# Fitting a minibinder to the helices of an Hpt domain

The surface covered by this binder is built from helices, with leucine, isoleucine, phenylalanine and methionine side chains lying among charged and polar ones. It belongs to an Hpt domain-containing protein from Arthrobacter sp. Soil736, and a 69-residue minibinder meets it with strands and loops.

Target sequence: MAISDPSPREGSAGCVPSQTLSRADPATVLRNDGDRQALIDPAVLEELAEQLQSPDVAHRFARDYAALWEQRQHRLTTALEGQDRAAALDAVISLKISSAMVGGKRLAGIAGKLQSLIQAGDLHSGQALLPVVADSGRATVNELNLRYILKNRQ

Starting binder: QRRIVKVFVLDENDEVIENGVVEGEVDGDDVILDIEVPPNTRVFAVVFDEDGHIEKEAFAPAADRIIIQ

A model of the two together, with the target as the first chain:
């Protein structure tokens, strides 16, 4: 008894077993997300302003985050170059949480990857990630300055 | 004047736990948490002054009462 049915094979004629074409295809998402998504999720800052019952608090937090960026980057760099795992861990967790609080989800994600390397004791790979952190942090701060800090001055 | 403290309770991998983001109650230099904390963990706290500026950030051992240095 041959149970052959071309329907299943024809239905799969362009069968590329991708991990989920209806979900975010990693190759497509990476190519598009880097160029078109905002680096700051404004809903995060709006929620903070509601929790604090102060409309200006989100602007001040964004301003403080931008002003502290160079100190955060320096702290992280110094700890990694000095091979100080405990200090590097504290610096990267502080970066990750503060970036998430300001709505900087991409930078928080990069910080999360760096945190994993530091926790594994791979400070050399962690140090190699510093240019990526610097570029993402600079872009994040620029968006804060252009869209949220200068906006309140008006 | 009201000081606001946001507290992030961390697990042993320094990841924020489920329901681990809380506003702490300020009692002088102490912050009182109304949540169960995992053993042998720490918190990360961000203190805002009454104008909404970041006053300080600190790590502390996780407890129902922590001291922000």
């Amino acid at each position: 008894m041959a149970i052959s049915d071309p329907s299943p094979r024809e239905g799969s004629a362009g069968c590329v077993p991708s991990q989920t074409l209806s979900r975010a295809d990693p190759a497509t998402v990476l190519r598009n997300d880097g160029d078109r998504q905002a680096l700051i999720d404004p809903a995060v800052l709006e929620e903070l302003a509601e929790q604090l019952q102060s409309p200006d608090v989100a602007h001040r937090f964004a301003r403080d985050y931008a002003a502290l960026w160079e100190q955060r980057q320096h702290r992280l760099t110094t700890a990694l170059e000095g091979q100080d795992r405990a200090a590097a861990l504290d610096a990267v967790i502080s970066l990750k949480i503060s970036s998430a609080m300001v709505g900087g989800k991409r930078l928080a994600g990069i910080a999360g990857k760096l945190q994993s390397l530091i926790q594994a004791g791979d400070l050399h790979s962690g140090q190699a990630l510093l240019p990526v952190v610097a570029d993402s942090g600079r872009a994040t701060v620029n968006e804060l300055n252009l869209r949220y800090i200068l906006k309140n001055r008006q | 004047q009201r000081r606001i403290v946001k507290v992030f309770v961390l697990d042993e991998n320094d990841e924020v736990i489920e329901n681990g983001v809380v506003e702490g109650e300020v009692d002088g230099d102490d912050v009182i948490l109304d949540i169960e904390v995992p053993p042998n963990t720490r918190v990360f706290a961000v203190v805002f002054d009454e104008d909404g500026h970041i006053e300080k950030e600190a790590f502390a051992p996780a407890a129902d009462r922590i001291i922000i240095q």

Each trial makes a substitution in the parent sequence, meaning the best design so far, and is compared with it. All structures and effects come from computational evaluation of the interface, and none from experiment.

## 1. E to Q at position 57

Changing E to Q at position 57 is predicted to weaken binding sharply. From the binder's fifth strand, E57 forms a salt bridge with target R72 and hydrogen bonds with target S94 and S98. Glutamine has nearly the same shape but no charge, and the complex can no longer be modelled reliably, which suggests that the charge matters.

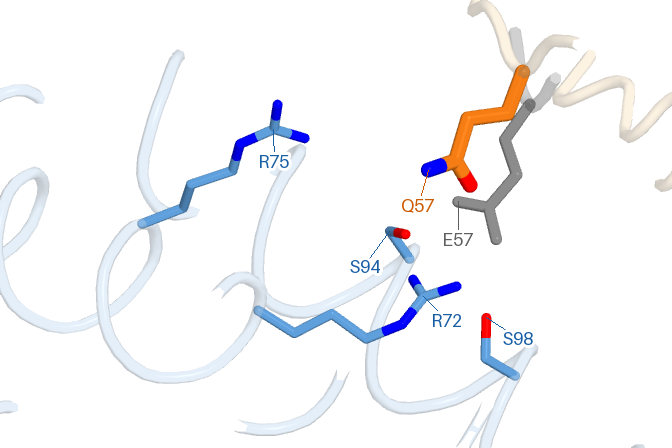
E to Q at binder position 57 near target R72, S94 and S98, with the old side chain gray, the new one orange and target residues blue. In every panel, a dashed line is a polar contact in that particular model; a bond that most other predictions lack is treated as absent in the text.

## 2. E to W at position 57

With E to W at position 57, the design ranks far lower. Again, no trustworthy binding arrangement emerges. A bulky, neutral indole is probably a poor replacement for a carboxylate held between the target's arginine and serines.

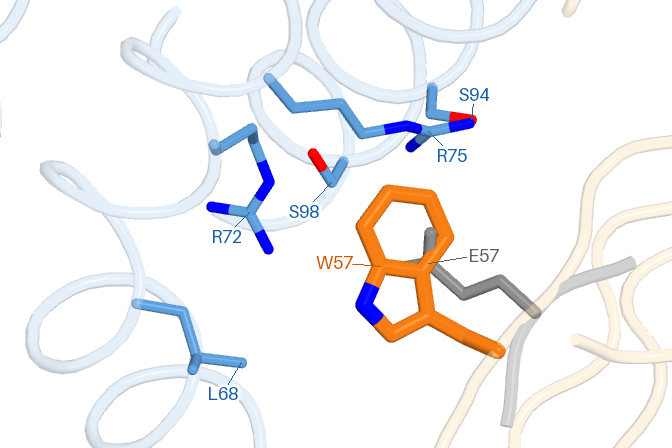
E to W at binder position 57, with target L68, R72, R75, S94 and S98.

## 3. F to Y at position 59

Computed binding goes down steeply with F to Y at position 59. Also on the fifth strand, F59 rests against target D90 and I93. Tyrosine adds only a hydroxyl, yet the binder's placement becomes uncertain. The site may demand a close fit, though there are no dependable new contacts to confirm this.

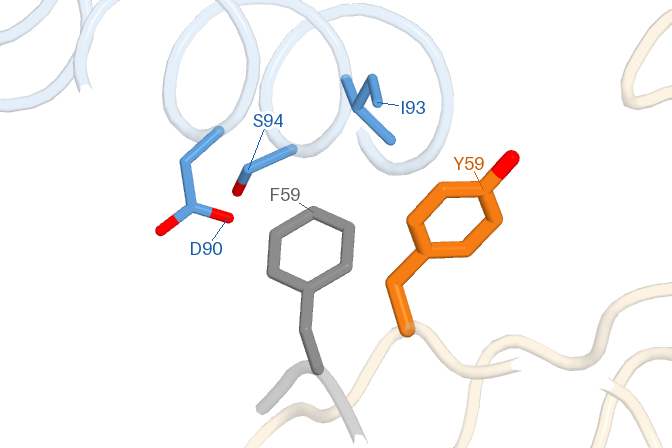
F to Y at binder position 59, with target D90, I93 and S94.

## 4. F to G at position 48

Substituting F to G at position 48 underperforms in silico. On the fourth strand, F48 lies against target F61 and M101, whereas glycine makes no lasting contact. Removing the ring likely leaves this hydrophobic patch less well covered.

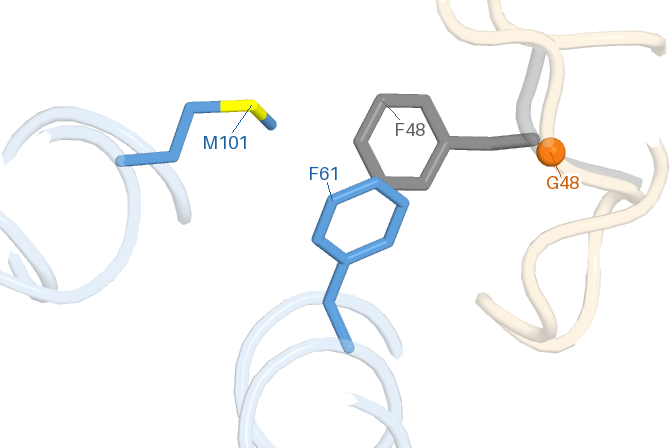
F to G at binder position 48, with target F61 and M101.

## 5. F to V at position 59

F to V at position 59 is predicted to diminish binding greatly. Valine still reaches target D90 and I93, and binder D14 gains a backbone hydrogen bond to target K96. However, three hydrogen bonds disappear: from the backbones of binder N13 and I54 to target Q119 and D64, respectively, and from binder E57 to target S98. Together with the tyrosine result, this suggests that phenylalanine's particular shape helps seat the binder.

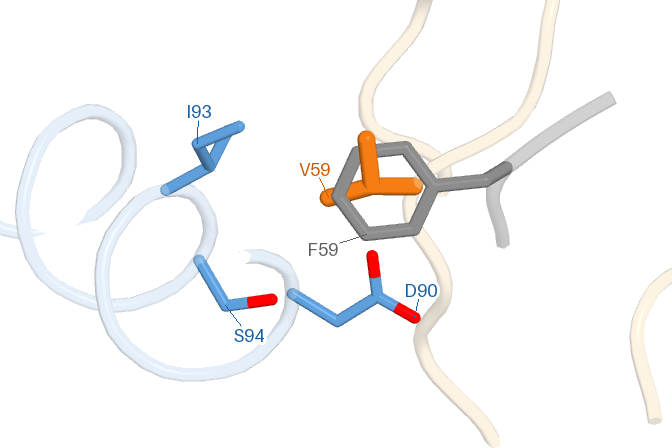
F to V at binder position 59, with target D90, I93 and S94.

## 6. H to N at position 53

The design ranks lower with H to N at position 53. In a binder loop, H53 nestles against target R60 and D64 and hydrogen bonds to D64. Asparagine trades all of this for a hydrogen bond to target R63, apparently too little compensation.

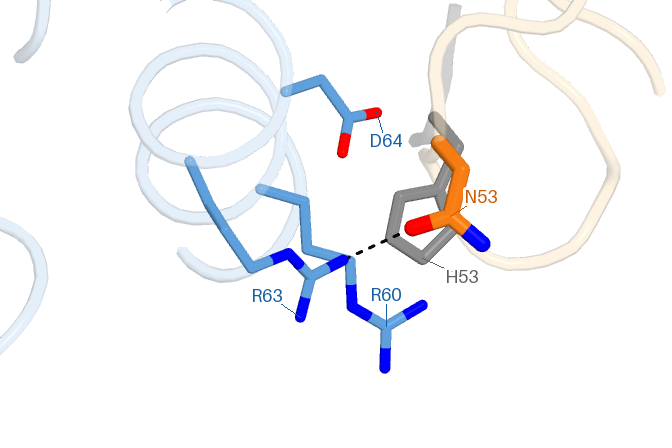
H to N at binder position 53, with target R60, R63 and D64.

## 7. V to I at position 46

V to I at position 46 is predicted to strengthen binding. On the fourth strand, valine only grazes target M101, while isoleucine, one carbon larger, settles against it. Nearby, binder F48 exchanges its contact with M101 for one with target V57. Fuller hydrophobic packing is the likely benefit, and I46 joins the parent sequence.

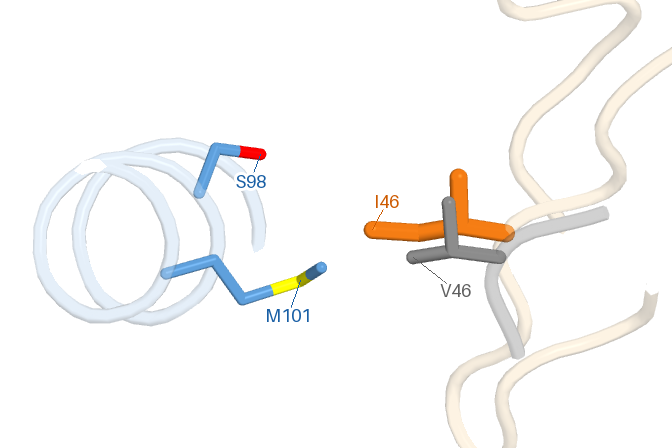
V to I at binder position 46, with target S98 and M101.

## 8. H to N at position 53

Repeated with I46 present, H to N at position 53 again underperforms in silico. This time asparagine merely brushes target R60 and D64. In both backgrounds it gives up histidine's close fit and its hydrogen bond to D64, the probable cause of the drop.

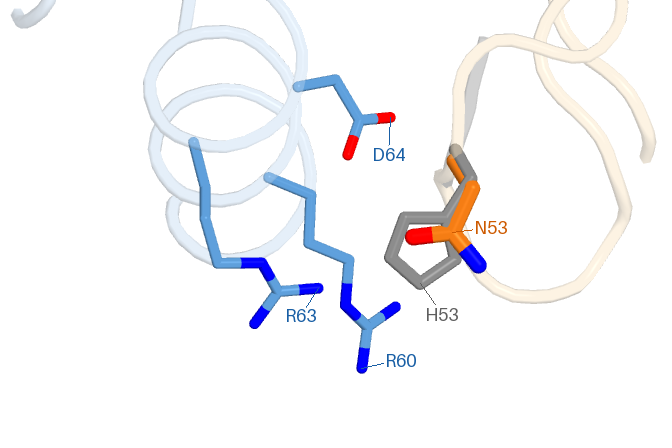
H to N at binder position 53 in the I46 background, with target R60, R63 and D64.

## 9. E to T at position 36

E to T at position 36 leaves computed binding essentially unchanged. Neither side chain at this loop position makes sustained contact with the target, so the lost charge appears unimportant. The parent sequence keeps E36.

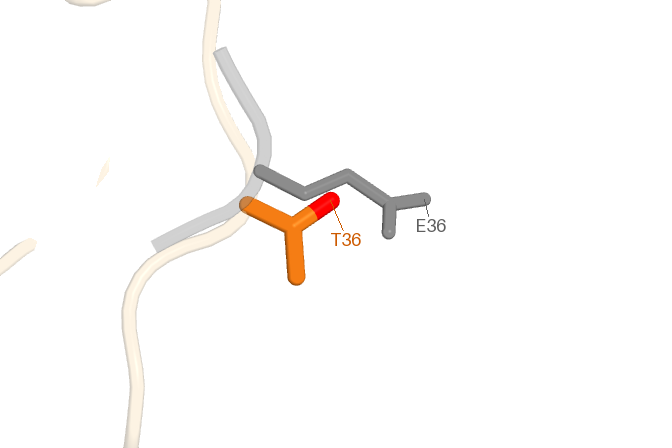
E to T at binder position 36, with no target residue close enough to draw.

## 10. E to L at position 57

Computed binding falls a long way with E to L at position 57. The salt bridge to target R72 and hydrogen bond to S94 vanish, the binder shifts, and leucine only skims target L68 and R72. Glutamine, tryptophan and leucine differ widely but all lack a negative charge, pointing to the carboxylate as the key feature.

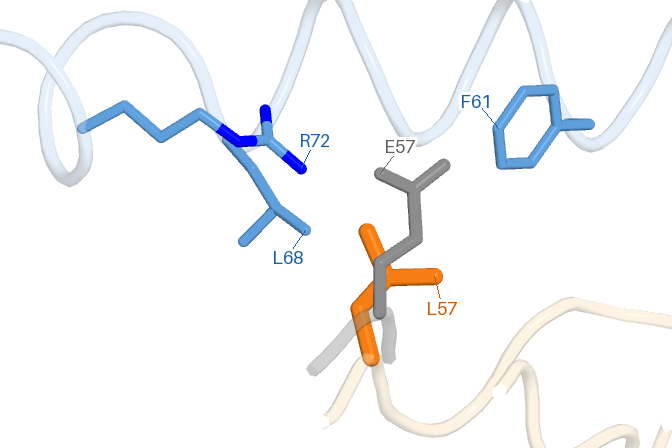
E to L at binder position 57, with the old binder laid onto the new pose and target F61, L68 and R72 drawn.

## 11. N to D at position 13

With N to D at position 13, the design ranks about level with the parent sequence. This loop residue hydrogen bonds to target Q119 through its backbone, which aspartate does too. That plausibly explains the tolerance, and N13 stays.

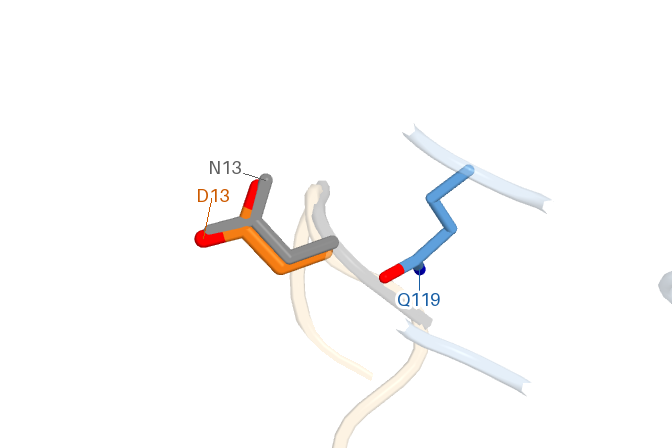
N to D at binder position 13, with target Q119.

## 12. D to W at position 14

D to W at position 14 is predicted to weaken binding severely. In the same loop, D14 touches target I93 and makes a backbone hydrogen bond to target Q115. Tryptophan contacts target L89 and I93 but loses that bond, while binder N13 picks one up to Q115. The large ring may disturb the loop, although these modest rearrangements do not fully explain the size of the loss.

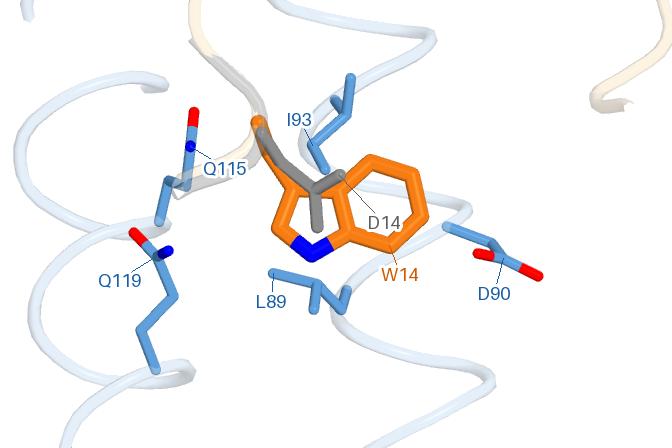
D to W at binder position 14, with target L89, D90, I93, Q115 and Q119.

## 13. I to M at position 54

I to M at position 54 performs much like the parent sequence in silico. Methionine preserves this loop residue's contact with target F61 and its backbone hydrogen bond to target D64, though both it and binder H53 lose their packing against D64. The retained interactions seem sufficient, but with no gain, I54 remains.

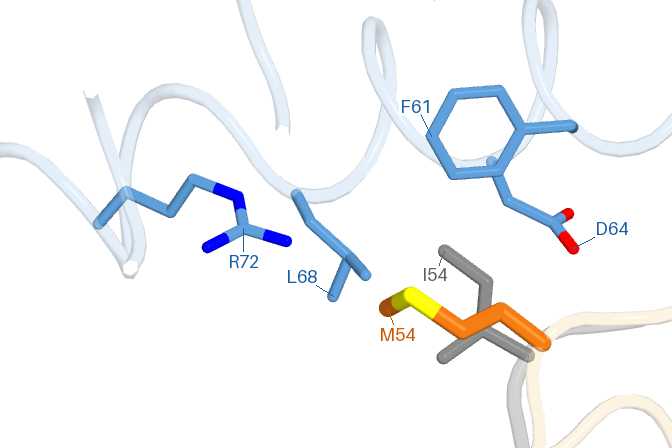
I to M at binder position 54, with target F61, D64, L68 and R72.

## 14. H to Y at position 53

H to Y at position 53 is predicted to diminish binding. The binder shifts, and tyrosine lies against target F61, D64 and L68 while hydrogen bonding to R72. Binder N13, R42 and F48 also gain contacts. However, the hydrogen bond from position 53 to D64 goes, as do the backbone bonds from binder D51 and I54 to target R60 and D64, and I54's contact with F61. As with asparagine, new partners apparently cannot replace histidine's original fit.

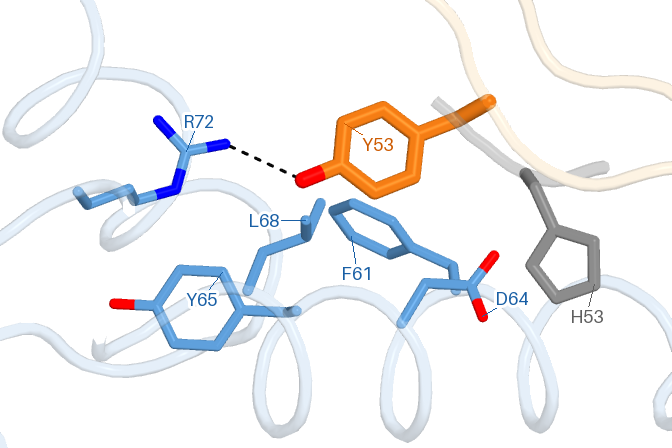
H to Y at binder position 53, with the old binder laid onto the new pose and target F61, D64, Y65, L68 and R72 drawn.

## 15. E to D at position 12

Computed binding holds steady with E to D at position 12. Shortening this loop side chain preserves its charge, and neither version engages the target consistently. E12 is retained.

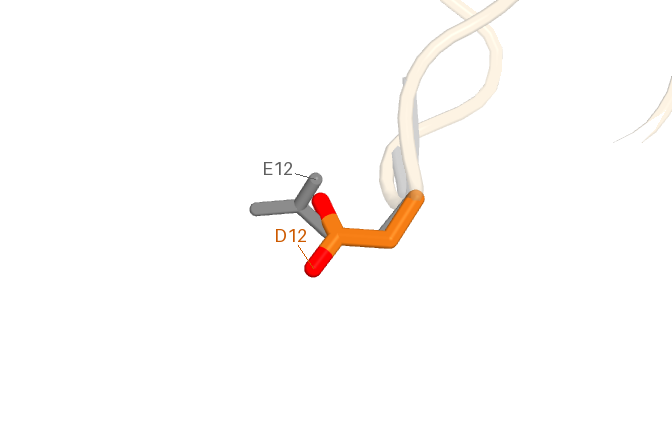
E to D at binder position 12, with no target residue close enough to draw.

## 16. E to L at position 23

E to L at position 23 is predicted to boost binding substantially. On the second strand, glutamate makes glancing contact with target Q51 and L52, and leucine has no persistent contact at all. The gains lie elsewhere: binder V21 now meets Q51 and L52, and binder V16 meets target I97, while binder K6 loses target L48. Removing a charge near L52 may let the strand settle closer, but the contacts do not establish the cause. L23 is carried forward.

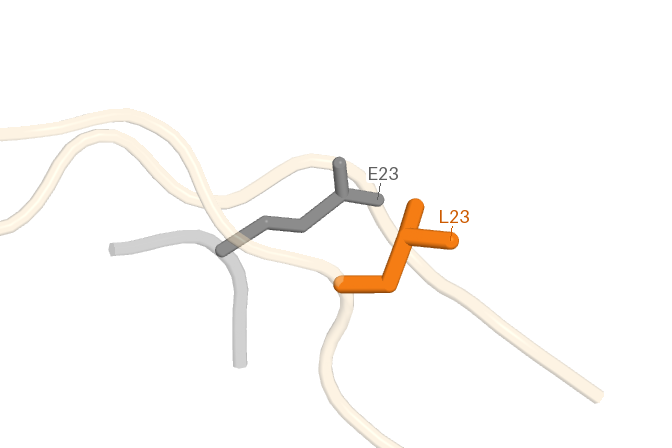
E to L at binder position 23, with the old binder laid onto the new pose and no target residue close enough to draw.

## What this target wants from a binder

The best design combines V to I at position 46 with E to L at position 23. It ranks far higher than the starting binder, and its interface is predicted with confidence.

Final binder: QRRIVKVFVLDENDEVIENGVVLGEVDGDDVILDIEVPPNTRVFAIVFDEDGHIEKEAFAPAADRIIIQ

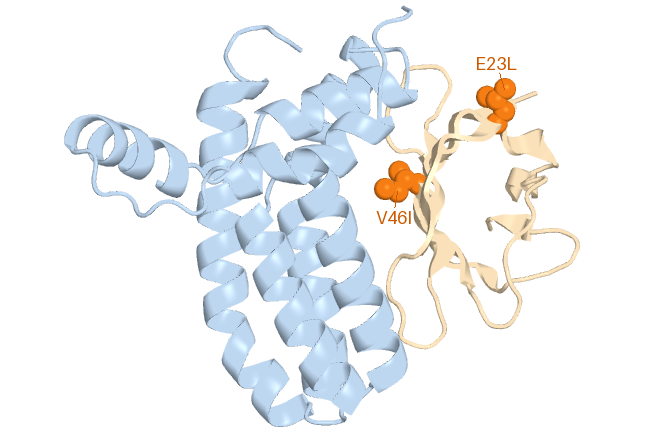
The whole final complex, with the target pale blue, the binder pale orange and the side chains that differ from the start as orange spheres.

The predictions favor hydrophobic coverage held in place by specific polar contacts. Binder position 46 prefers isoleucine to valine against target M101, and position 48 benefits from a ring against target L52, V57 and F61. Position 59 favors phenylalanine beside target D90 and I93, while position 54 accepts isoleucine or methionine. Binder F8, V16, V21 and F44 extend this coverage in the model, though none was varied. Leucine is preferred to glutamate at position 23, apparently for indirect reasons.

Among polar residues, the predictions favor glutamate at binder position 57, facing target R72 and S94, histidine at 53 against target R60 and D64, and the small aspartate at 14 near target Q115. Untested salt bridges join binder E15 to target K96 and binder R42 to target D90. Positions 12, 13 and 36 tolerate the substitutions tried.

The changes to avoid, by these predictions, are neutralizing E57, replacing H53 or F59, stripping the side chain from position 48, and placing a bulky ring at position 14.